Scientist: The target is a bacterial DUF5615 domain-containing protein: MSAMRFLLDENVDVLYHTQLLEREPTIVAWMVGTPGAPPKGTLDPTILVWCERNSFILVTNNRHSMPAHLQDHLAQGQHIPGIFILNAKMSVGETIEELLLIWGASHEQEYRDNIWFLPVSS

The starting nanobody, numbered sequentially rather than by an antibody scheme, is: QLQLVESGGGLVQAGGSLRLSCTASGSTYIMGWFRQGPGKEREFVASIKWSDGSTYYVDSVKGRFTISRDNAKNTLYLQMNSLKSEDTAVYYCAALSASYQTLVRHWGKGTRVTVSS

A model of the two together, with the target as the first chain:
Amino acid sequence: MSAMRFLLDENVDVLYHTQLLEREPTIVAWMVGTPGAPPKGTLDPTILVWCERNSFILVTNNRHSMPAHLQDHLAQGQHIPGIFILNAKMSVGETIEELLLIWGASHEQEYRDNIWFLPVSS
Amino acid sequence: QLQLVESGGGLVQAGGSLRLSCTASGSTYIMGWFRQGPGKEREFVASIKWSDGSTYYVDSVKGRFTISRDNAKNTLYLQMNSLKSEDTAVYYCAALSASYQTLVRHWGKGTRVTVSS
């Protein structure tokens, strides 16, 4: 069983969080702005540090600046369990199905220090 | 383009067994099974990491279903035992392939399983 934990960025539709937990209640998925998570407005570099310290994979729709933020983060000798960038053209349901496949089968370190783009429908 | 072809569905009595197969036309990263019952949303059933065979099952099928793979045949299996009427659904093979740090999802066309009481 995967111990992967997801932090959903504040700009990710709350429906992703709701649907993910509805489909798999045992998954650890938090949203920025909820108790225990970084507050809304937290800058991306700080989010990456928080994810490293707390062992969360970041789920975000920020494809423009996140690659540069990750590069800066790694250049400082820091790490992160991974970053998933969502595709807003895909439905919430399709994205949740992909996240469940990843969560179910993946090892905790599998996506370390990388950005992965989700989902691309055929 | 990756293609997934399922087989093995059919009509079976409650308490019976079926084995589903899914052959992929190319390399996969993660494969799994989803199912969609009448009037219901498609739901996740099980997944397997292609490289090392690590598996996950939803609670409703644990102990009854077994997901496995045959690397040489590039084929995914779902062994379904102790079938219940609630398992009646179209079963879909799903795969994730990786390209340039992009996870591309693929679906099979589905195979129908009907469990009669």

None of these binders has been made or assayed, so structures and outcomes alike are predictions.

What do the nanobody edits Y56P and R105K do together?

Colleague: They bring a large predicted loss, with no reliable bound structure. In the baseline, Tyr56 hydrogen-bonds to target Glu24 and lies against target Trp103 and Gly104, while Arg105 forms a salt bridge with target Glu94. Proline removes the aromatic ring and may distort the strand beside CDR2, and lysine keeps the charge with less reach. Either could be responsible.

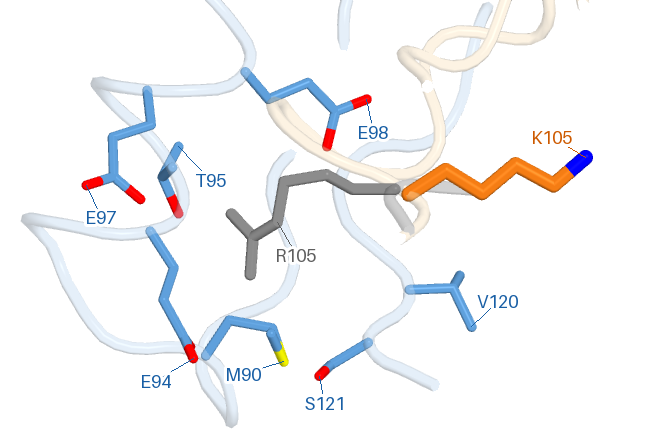
R105K overlaid on the baseline pose near target Glu94 and Glu98, with the old side chain gray, the new one orange and target residues blue. Here and below, any dashes link polar atoms that lie close in one sampled model; the text follows the consensus of the predictions, so the two can differ.

Scientist: How about L96N with V104W, both in CDR3?

Colleague: Computed binding goes down sharply. Leu96 normally sits against Glu98, Leu101 and Ile102 of a target helix, and Val104 meets target Val120. The mutant cannot be placed with confidence, so I can only infer that a polar amide suits that largely greasy patch poorly, or that tryptophan is too bulky.

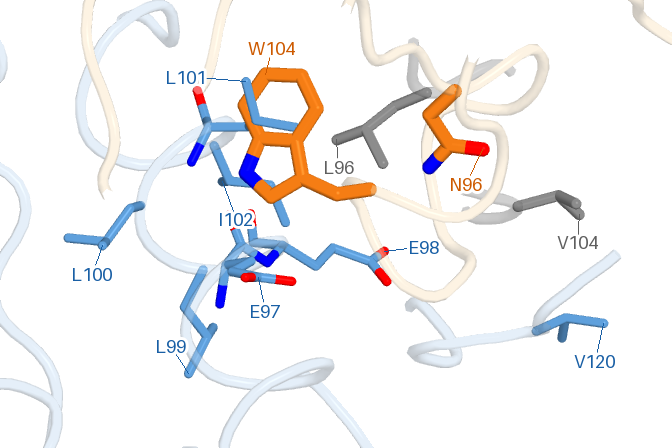
L96N and V104W overlaid on the baseline pose, with target Glu98, Leu101, Ile102 and Val120.

Scientist: What happens with Q101N alone?

Colleague: It comes out ahead in the prediction and becomes the baseline. Both amides hydrogen-bond to target Asn114 and the Ile115 backbone, rest against target Trp116, and pair backbone to backbone with target Phe117. Those unchanged contacts don't explain the gain. Perhaps asparagine, one carbon shorter, gives up less freedom when it settles against this target strand.

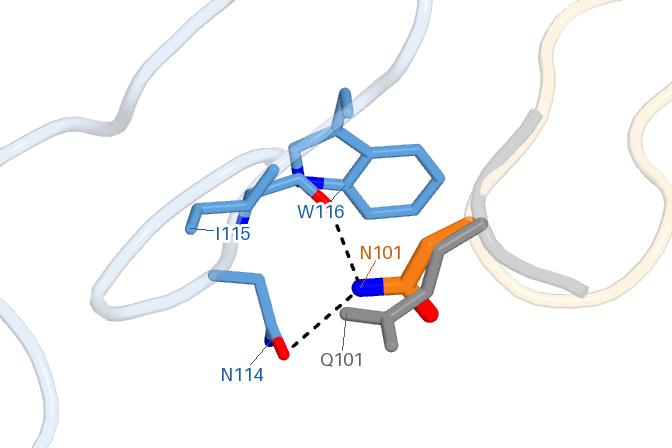
Q101N beside target Asn114, Ile115 and Trp116.

Scientist: And Y100I, next door?

Colleague: That mutant is inferior by the score, so Tyr100 stays. The tyrosine only grazes target Trp116, but isoleucine makes no lasting contact, and the binder's Asn101 also loses its packing against that tryptophan. The ring may help shape the loop for its neighbor.

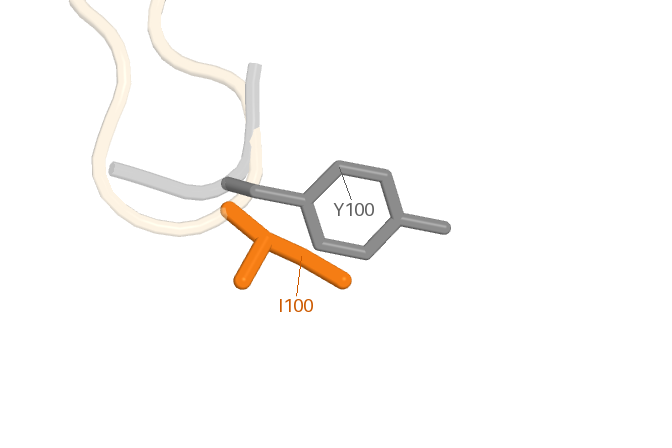
Y100I, with no target residue near enough to be drawn.

Scientist: What about S54N in CDR2 with L103M in CDR3?

Colleague: This is a predicted gain, and both edits carry forward. Ser54 hardly reaches target His107, whereas Asn54 packs against it and hydrogen-bonds to the backbone of target Ala105. Met103 keeps leucine's contacts with target Ile102, Trp116, Phe117 and Leu118, adding target Tyr111 and a backbone bond to Val120. The binder's Ser47 and Asp52 gain contacts too. Longer reach may help at both sites, but neither edit can take the credit alone.

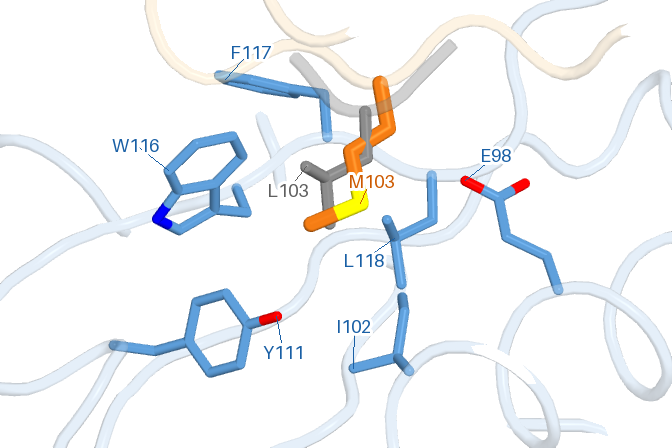
L103M among target Ile102, Tyr111, Trp116, Phe117 and Leu118.

Scientist: How does M31F with R105T fare?

Colleague: It falls far behind in the prediction, without a trustworthy pose. Met31 just brushes target Leu101, while Arg105 pairs with target Glu94 and makes backbone bonds to target Val120 and Ser122. Threonine cannot form that salt bridge, and phenylalanine might crowd the end of CDR1, but the cause is unresolved.

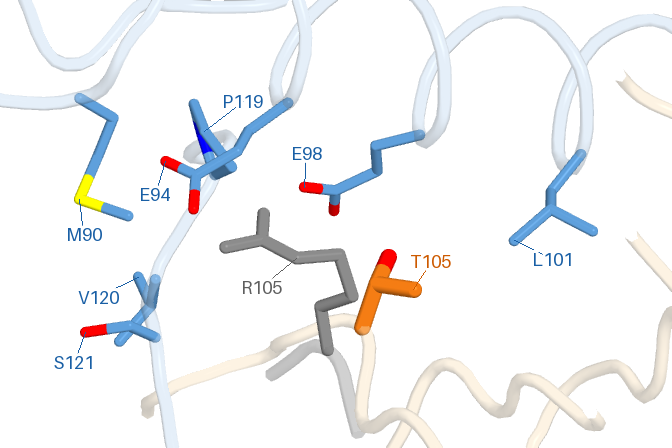
R105T overlaid on the baseline pose near target Glu94, Glu98 and Val120.

Scientist: And V104T with R105S?

Colleague: Computed binding goes up, making this the baseline. Ser105 gives up the salt bridge to target Glu94 and instead packs against and hydrogen-bonds to target Glu98, keeping the backbone bonds. Thr104 only skims target Val120 and Ser122, where valine packs. Nearby, Thr102 gains target Phe117, and Met103 trades target Leu118 for Pro119. The arginine is evidently dispensable here, and the pair may let the loop seat more comfortably.

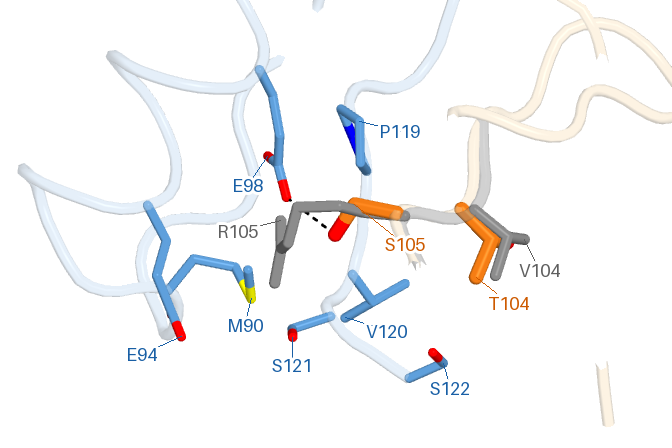
V104T and R105S with target Glu94, Glu98, Pro119, Val120 and Ser122.

Scientist: What comes of I30A plus K49Y?

Colleague: A large predicted loss, with no dependable placement on the target. Ile30 covers target Leu101 and Ala105, and Lys49 lies against target Ala105 while forming a salt bridge with Glu110. Alanine shrinks a hydrophobic contact, and tyrosine replaces a flexible, charged chain with a broad ring. Both are plausible costs.

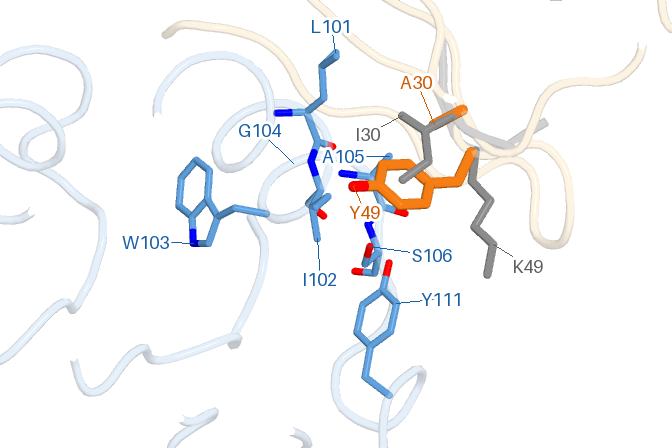
I30A and K49Y overlaid on the baseline pose near target Leu101, Ala105 and Tyr111.

Scientist: Suppose the edits are K49L and T102V.

Colleague: The prediction is about level, and the baseline stays. Leu49 still touches target Ala105 but loses Glu110. Val102 rests on target Phe117 just as threonine does, and Ile30 picks up target Ile102. Either the salt bridge contributes little, or the other changes make up for it.

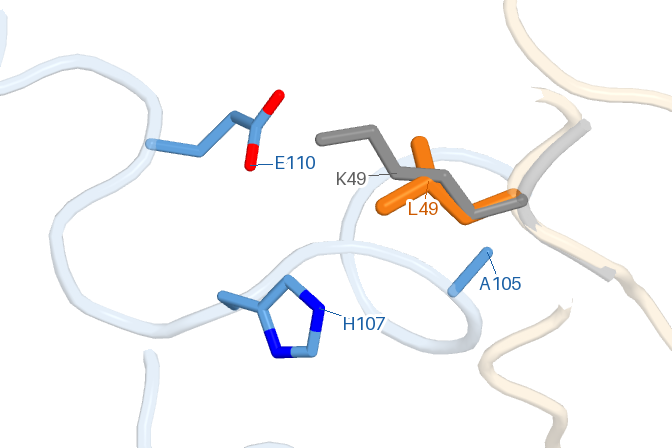
K49L beside target Ala105, His107 and Glu110.

Scientist: What about K49F with M103L?

Colleague: By the score it is far inferior, and its bound arrangement is uncertain. Phenylalanine cannot reproduce the pairing of Lys49 with target Glu110, and leucine may lose the reach of Met103 to target Tyr111. Since earlier baselines accommodate Leu103, I suspect the ring at 49, though this mutant doesn't isolate it.

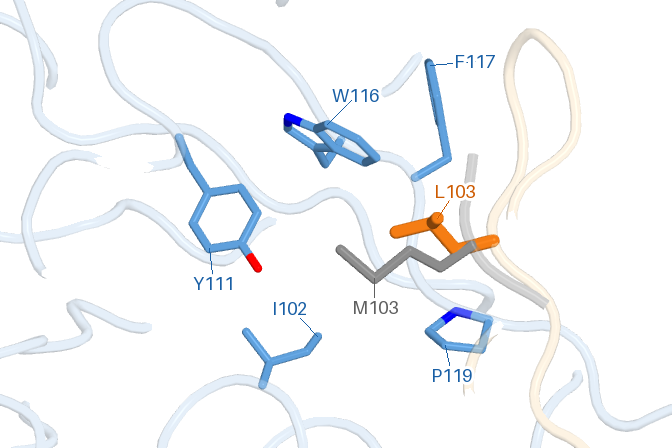
M103L overlaid on the baseline pose among target Ile102, Tyr111, Trp116 and Pro119.

Scientist: What does D52S do by itself?

Colleague: Computed binding drops. Asp52, in CDR2, hydrogen-bonds to and packs against target His107, while serine holds no steady contact. Three binder neighbors also lose something: Ser47 its bond to target Ala105, Lys49 its packing against target Glu110, and Asn54 its packing against target His107. The carboxylate seems to position this whole loop.

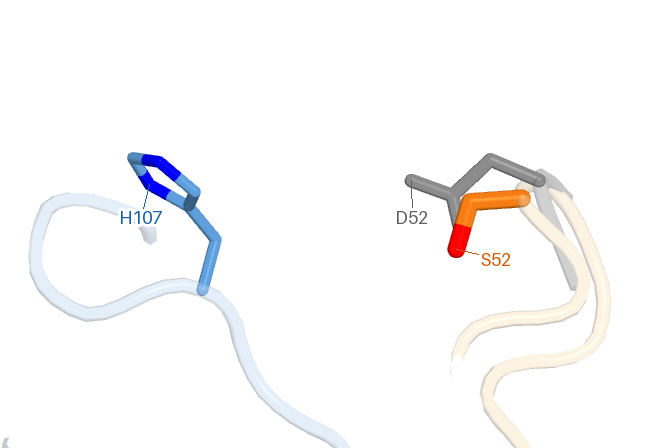
D52S next to target His107.

Scientist: How do Y29H and Y56L compare with the baseline?

Colleague: They come out far behind in the prediction. His29, in CDR1, keeps the hydrogen bonds to target Glu110 and Tyr111 but loses tyrosine's packing against both. Leu56 retains target Met1, Trp103 and Gly104 and adds Ser2, while the binder's Ala98 loses target Trp116. The broad face of one or both tyrosines probably supplies a fit that the smaller replacements cannot.

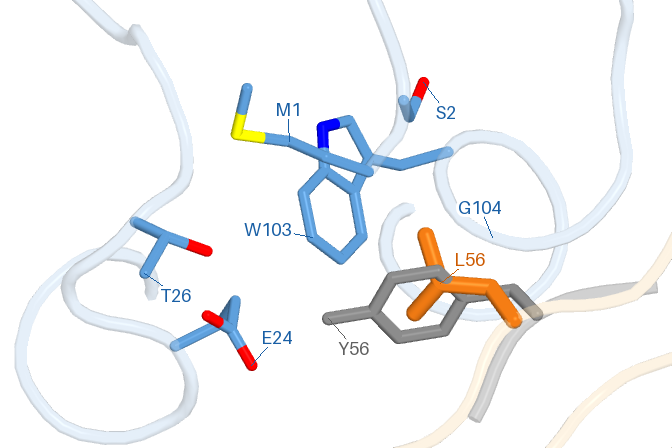
Y56L with target Met1, Ser2, Trp103 and Gly104.

Scientist: And M31R together with N101I?

Colleague: The predicted loss is large. Ile101 keeps the backbone pairing with target Phe117 and packs against it, but loses the bonds to target Asn114 and Ile115 and the contact with Trp116. The binder's Asp52 and Thr102 lose packing too. Arg31, like methionine, scarcely meets target Leu101. The missing amide is a likely cause, although a charge at 31 could also disturb the nanobody.

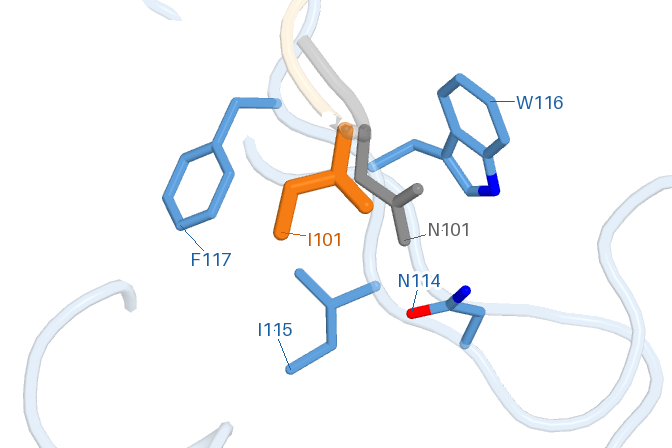
N101I along target Asn114, Ile115, Trp116 and Phe117.

Scientist: Where does K49I with N101M land?

Colleague: Far below the baseline by the score, with no convincing complex to inspect. Both edits put hydrophobic side chains where the baseline has polar links, from Lys49 to target Glu110 and from Asn101 to target Asn114 and Ile115. Given the level result with Leu49, the lost amide or isoleucine's branching near the backbone may matter more than the charge.

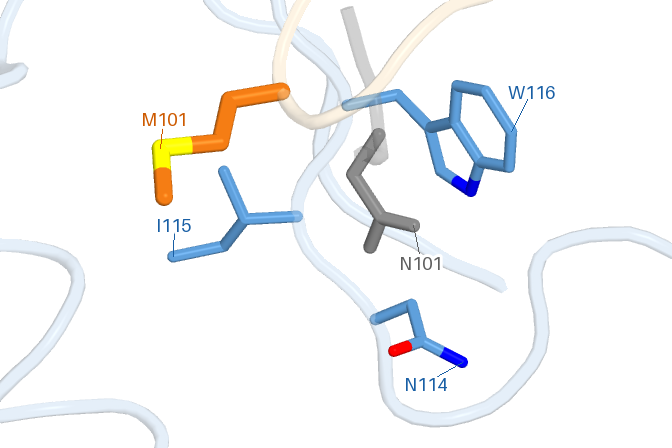
N101M overlaid on the baseline pose beside target Asn114, Ile115 and Trp116.

Scientist: What if S47V accompanies M103L?

Colleague: Computed binding is roughly unchanged, and neither edit is kept. Val47 exchanges serine's bond to the target Ala105 backbone for packing against target Leu101, Gly104 and Ala105. Leu103 keeps target Ile102, Trp116 and Phe117, but touches Leu118 instead of Tyr111 and Pro119. A few neighboring contacts shift or vanish, and the effects may cancel. Leucine at 103 is tolerated in this company.

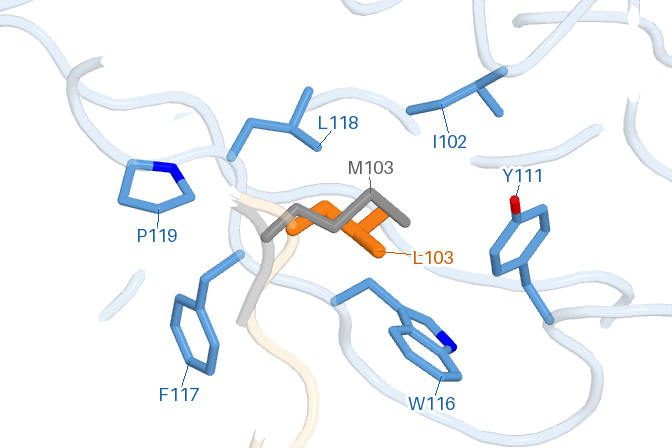
M103L among target Ile102, Tyr111, Trp116, Leu118 and Pro119.

Scientist: How about K49F paired with S105W?

Colleague: Computed binding falls steeply, and no pose is well supported. Tryptophan may be too large for the spot where Ser105 bonds to target Glu98, and phenylalanine again removes the salt bridge to target Glu110. Every mutant with a ring at 49 so far does badly, though always alongside another edit.

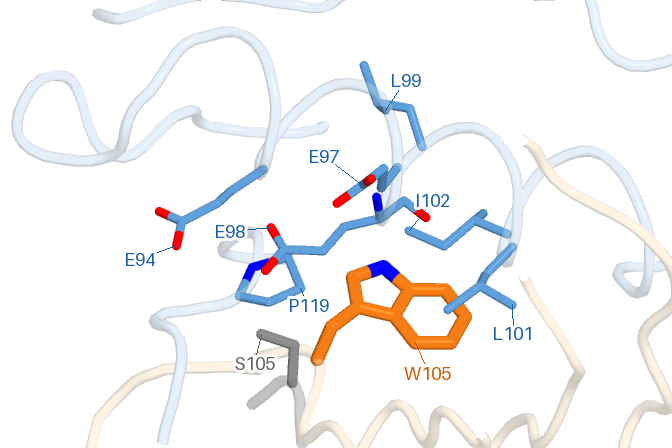
S105W overlaid on the baseline pose near target Glu94, Glu98 and Pro119.

Scientist: What is the effect of D52N and H106Y?

Colleague: The mutant comes out behind in the prediction. Asn52 loses hold of target His107, and the binder's Lys49 and Asn54 lose packing, much as with D52S. Tyr106 still lies against target Ser122 but lacks histidine's hydrogen bond. Because asparagine is about the size of aspartate, the charge at 52 probably matters, though Tyr106 may share the cost.

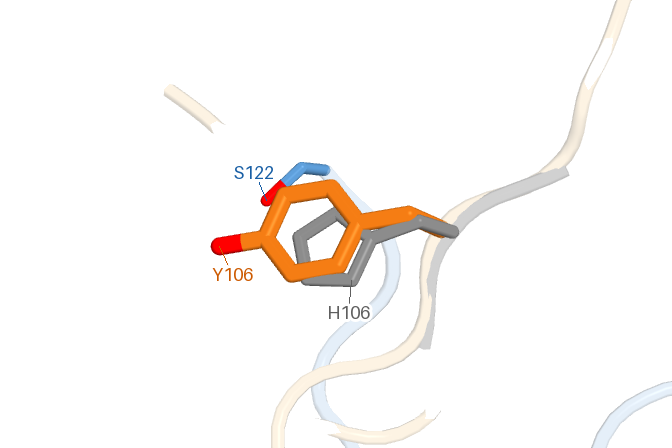
H106Y beside target Ser122.

Scientist: And L96F with H106F?

Colleague: That pair is far inferior by the score. Phe96 meets the same target residues as leucine: Glu98, Leu101, Ile102 and Pro119. Phe106 touches target Ser122 without the hydrogen bond. Along CDR3, Ser105 gains target Pro119, but Ala98 and Thr102 lose target Trp116 and Phe117, respectively. Extra bulk at 96 may shift the loop, compounding the missing bond.

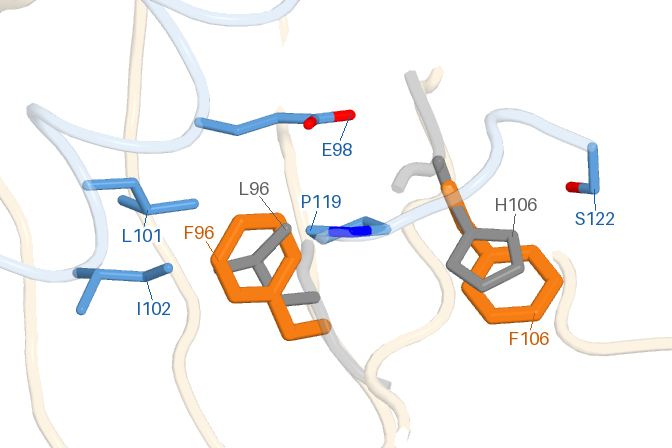
L96F and H106F with target Glu98, Leu101, Ile102, Pro119 and Ser122.

Scientist: Which design is best overall?

Colleague: The one carrying S54N, Q101N, L103M, V104T and R105S. It is far superior to the start by the score, and its interface is predicted with confidence. Its sequence is: QLQLVESGGGLVQAGGSLRLSCTASGSTYIMGWFRQGPGKEREFVASIKWSDGNTYYVDSVKGRFTISRDNAKNTLYLQMNSLKSEDTAVYYCAALSASYNTMTSHWGKGTRVTVSS

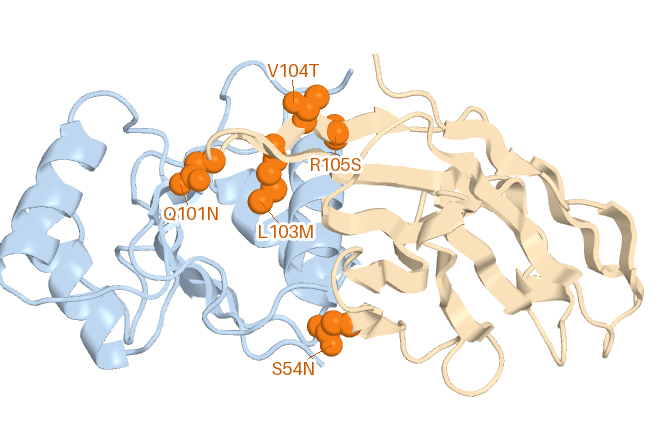
The whole final complex, with the target pale blue, the binder pale orange and side chains that differ from the start as orange spheres.

Scientist: So what does this target want from a binder?

Colleague: The predictions favor a CDR3 whose backbone pairs with target Phe117, Val120 and Ser122. Along it, they favor a short amide at 101 for target Asn114 and Ile115, methionine or leucine at 103 for target Ile102 and Trp116, and histidine at 106 for target Ser122. A small serine at 105, in company with Thr104, suits target Glu98.

Against the target helix around Leu101, the preferred design keeps hydrophobic Ile30, Phe34, Phe44 and Leu96, with the binder's Glu41 and Arg42 pairing with target Arg23 and Glu97, although positions 34, 41, 42 and 44 are never varied. The predictions also favor Asp52 at target His107, with Asn54 alongside, and tyrosines at 29, 56 and 100.

The clearest edits to avoid are D52S and Y100I, each a predicted loss by itself. Paired edits also argue, less specifically, against rings at 49, hydrophobic replacements at 101, proline at 56, tryptophan at 104 or 105, and polar or aromatic replacements for Leu96.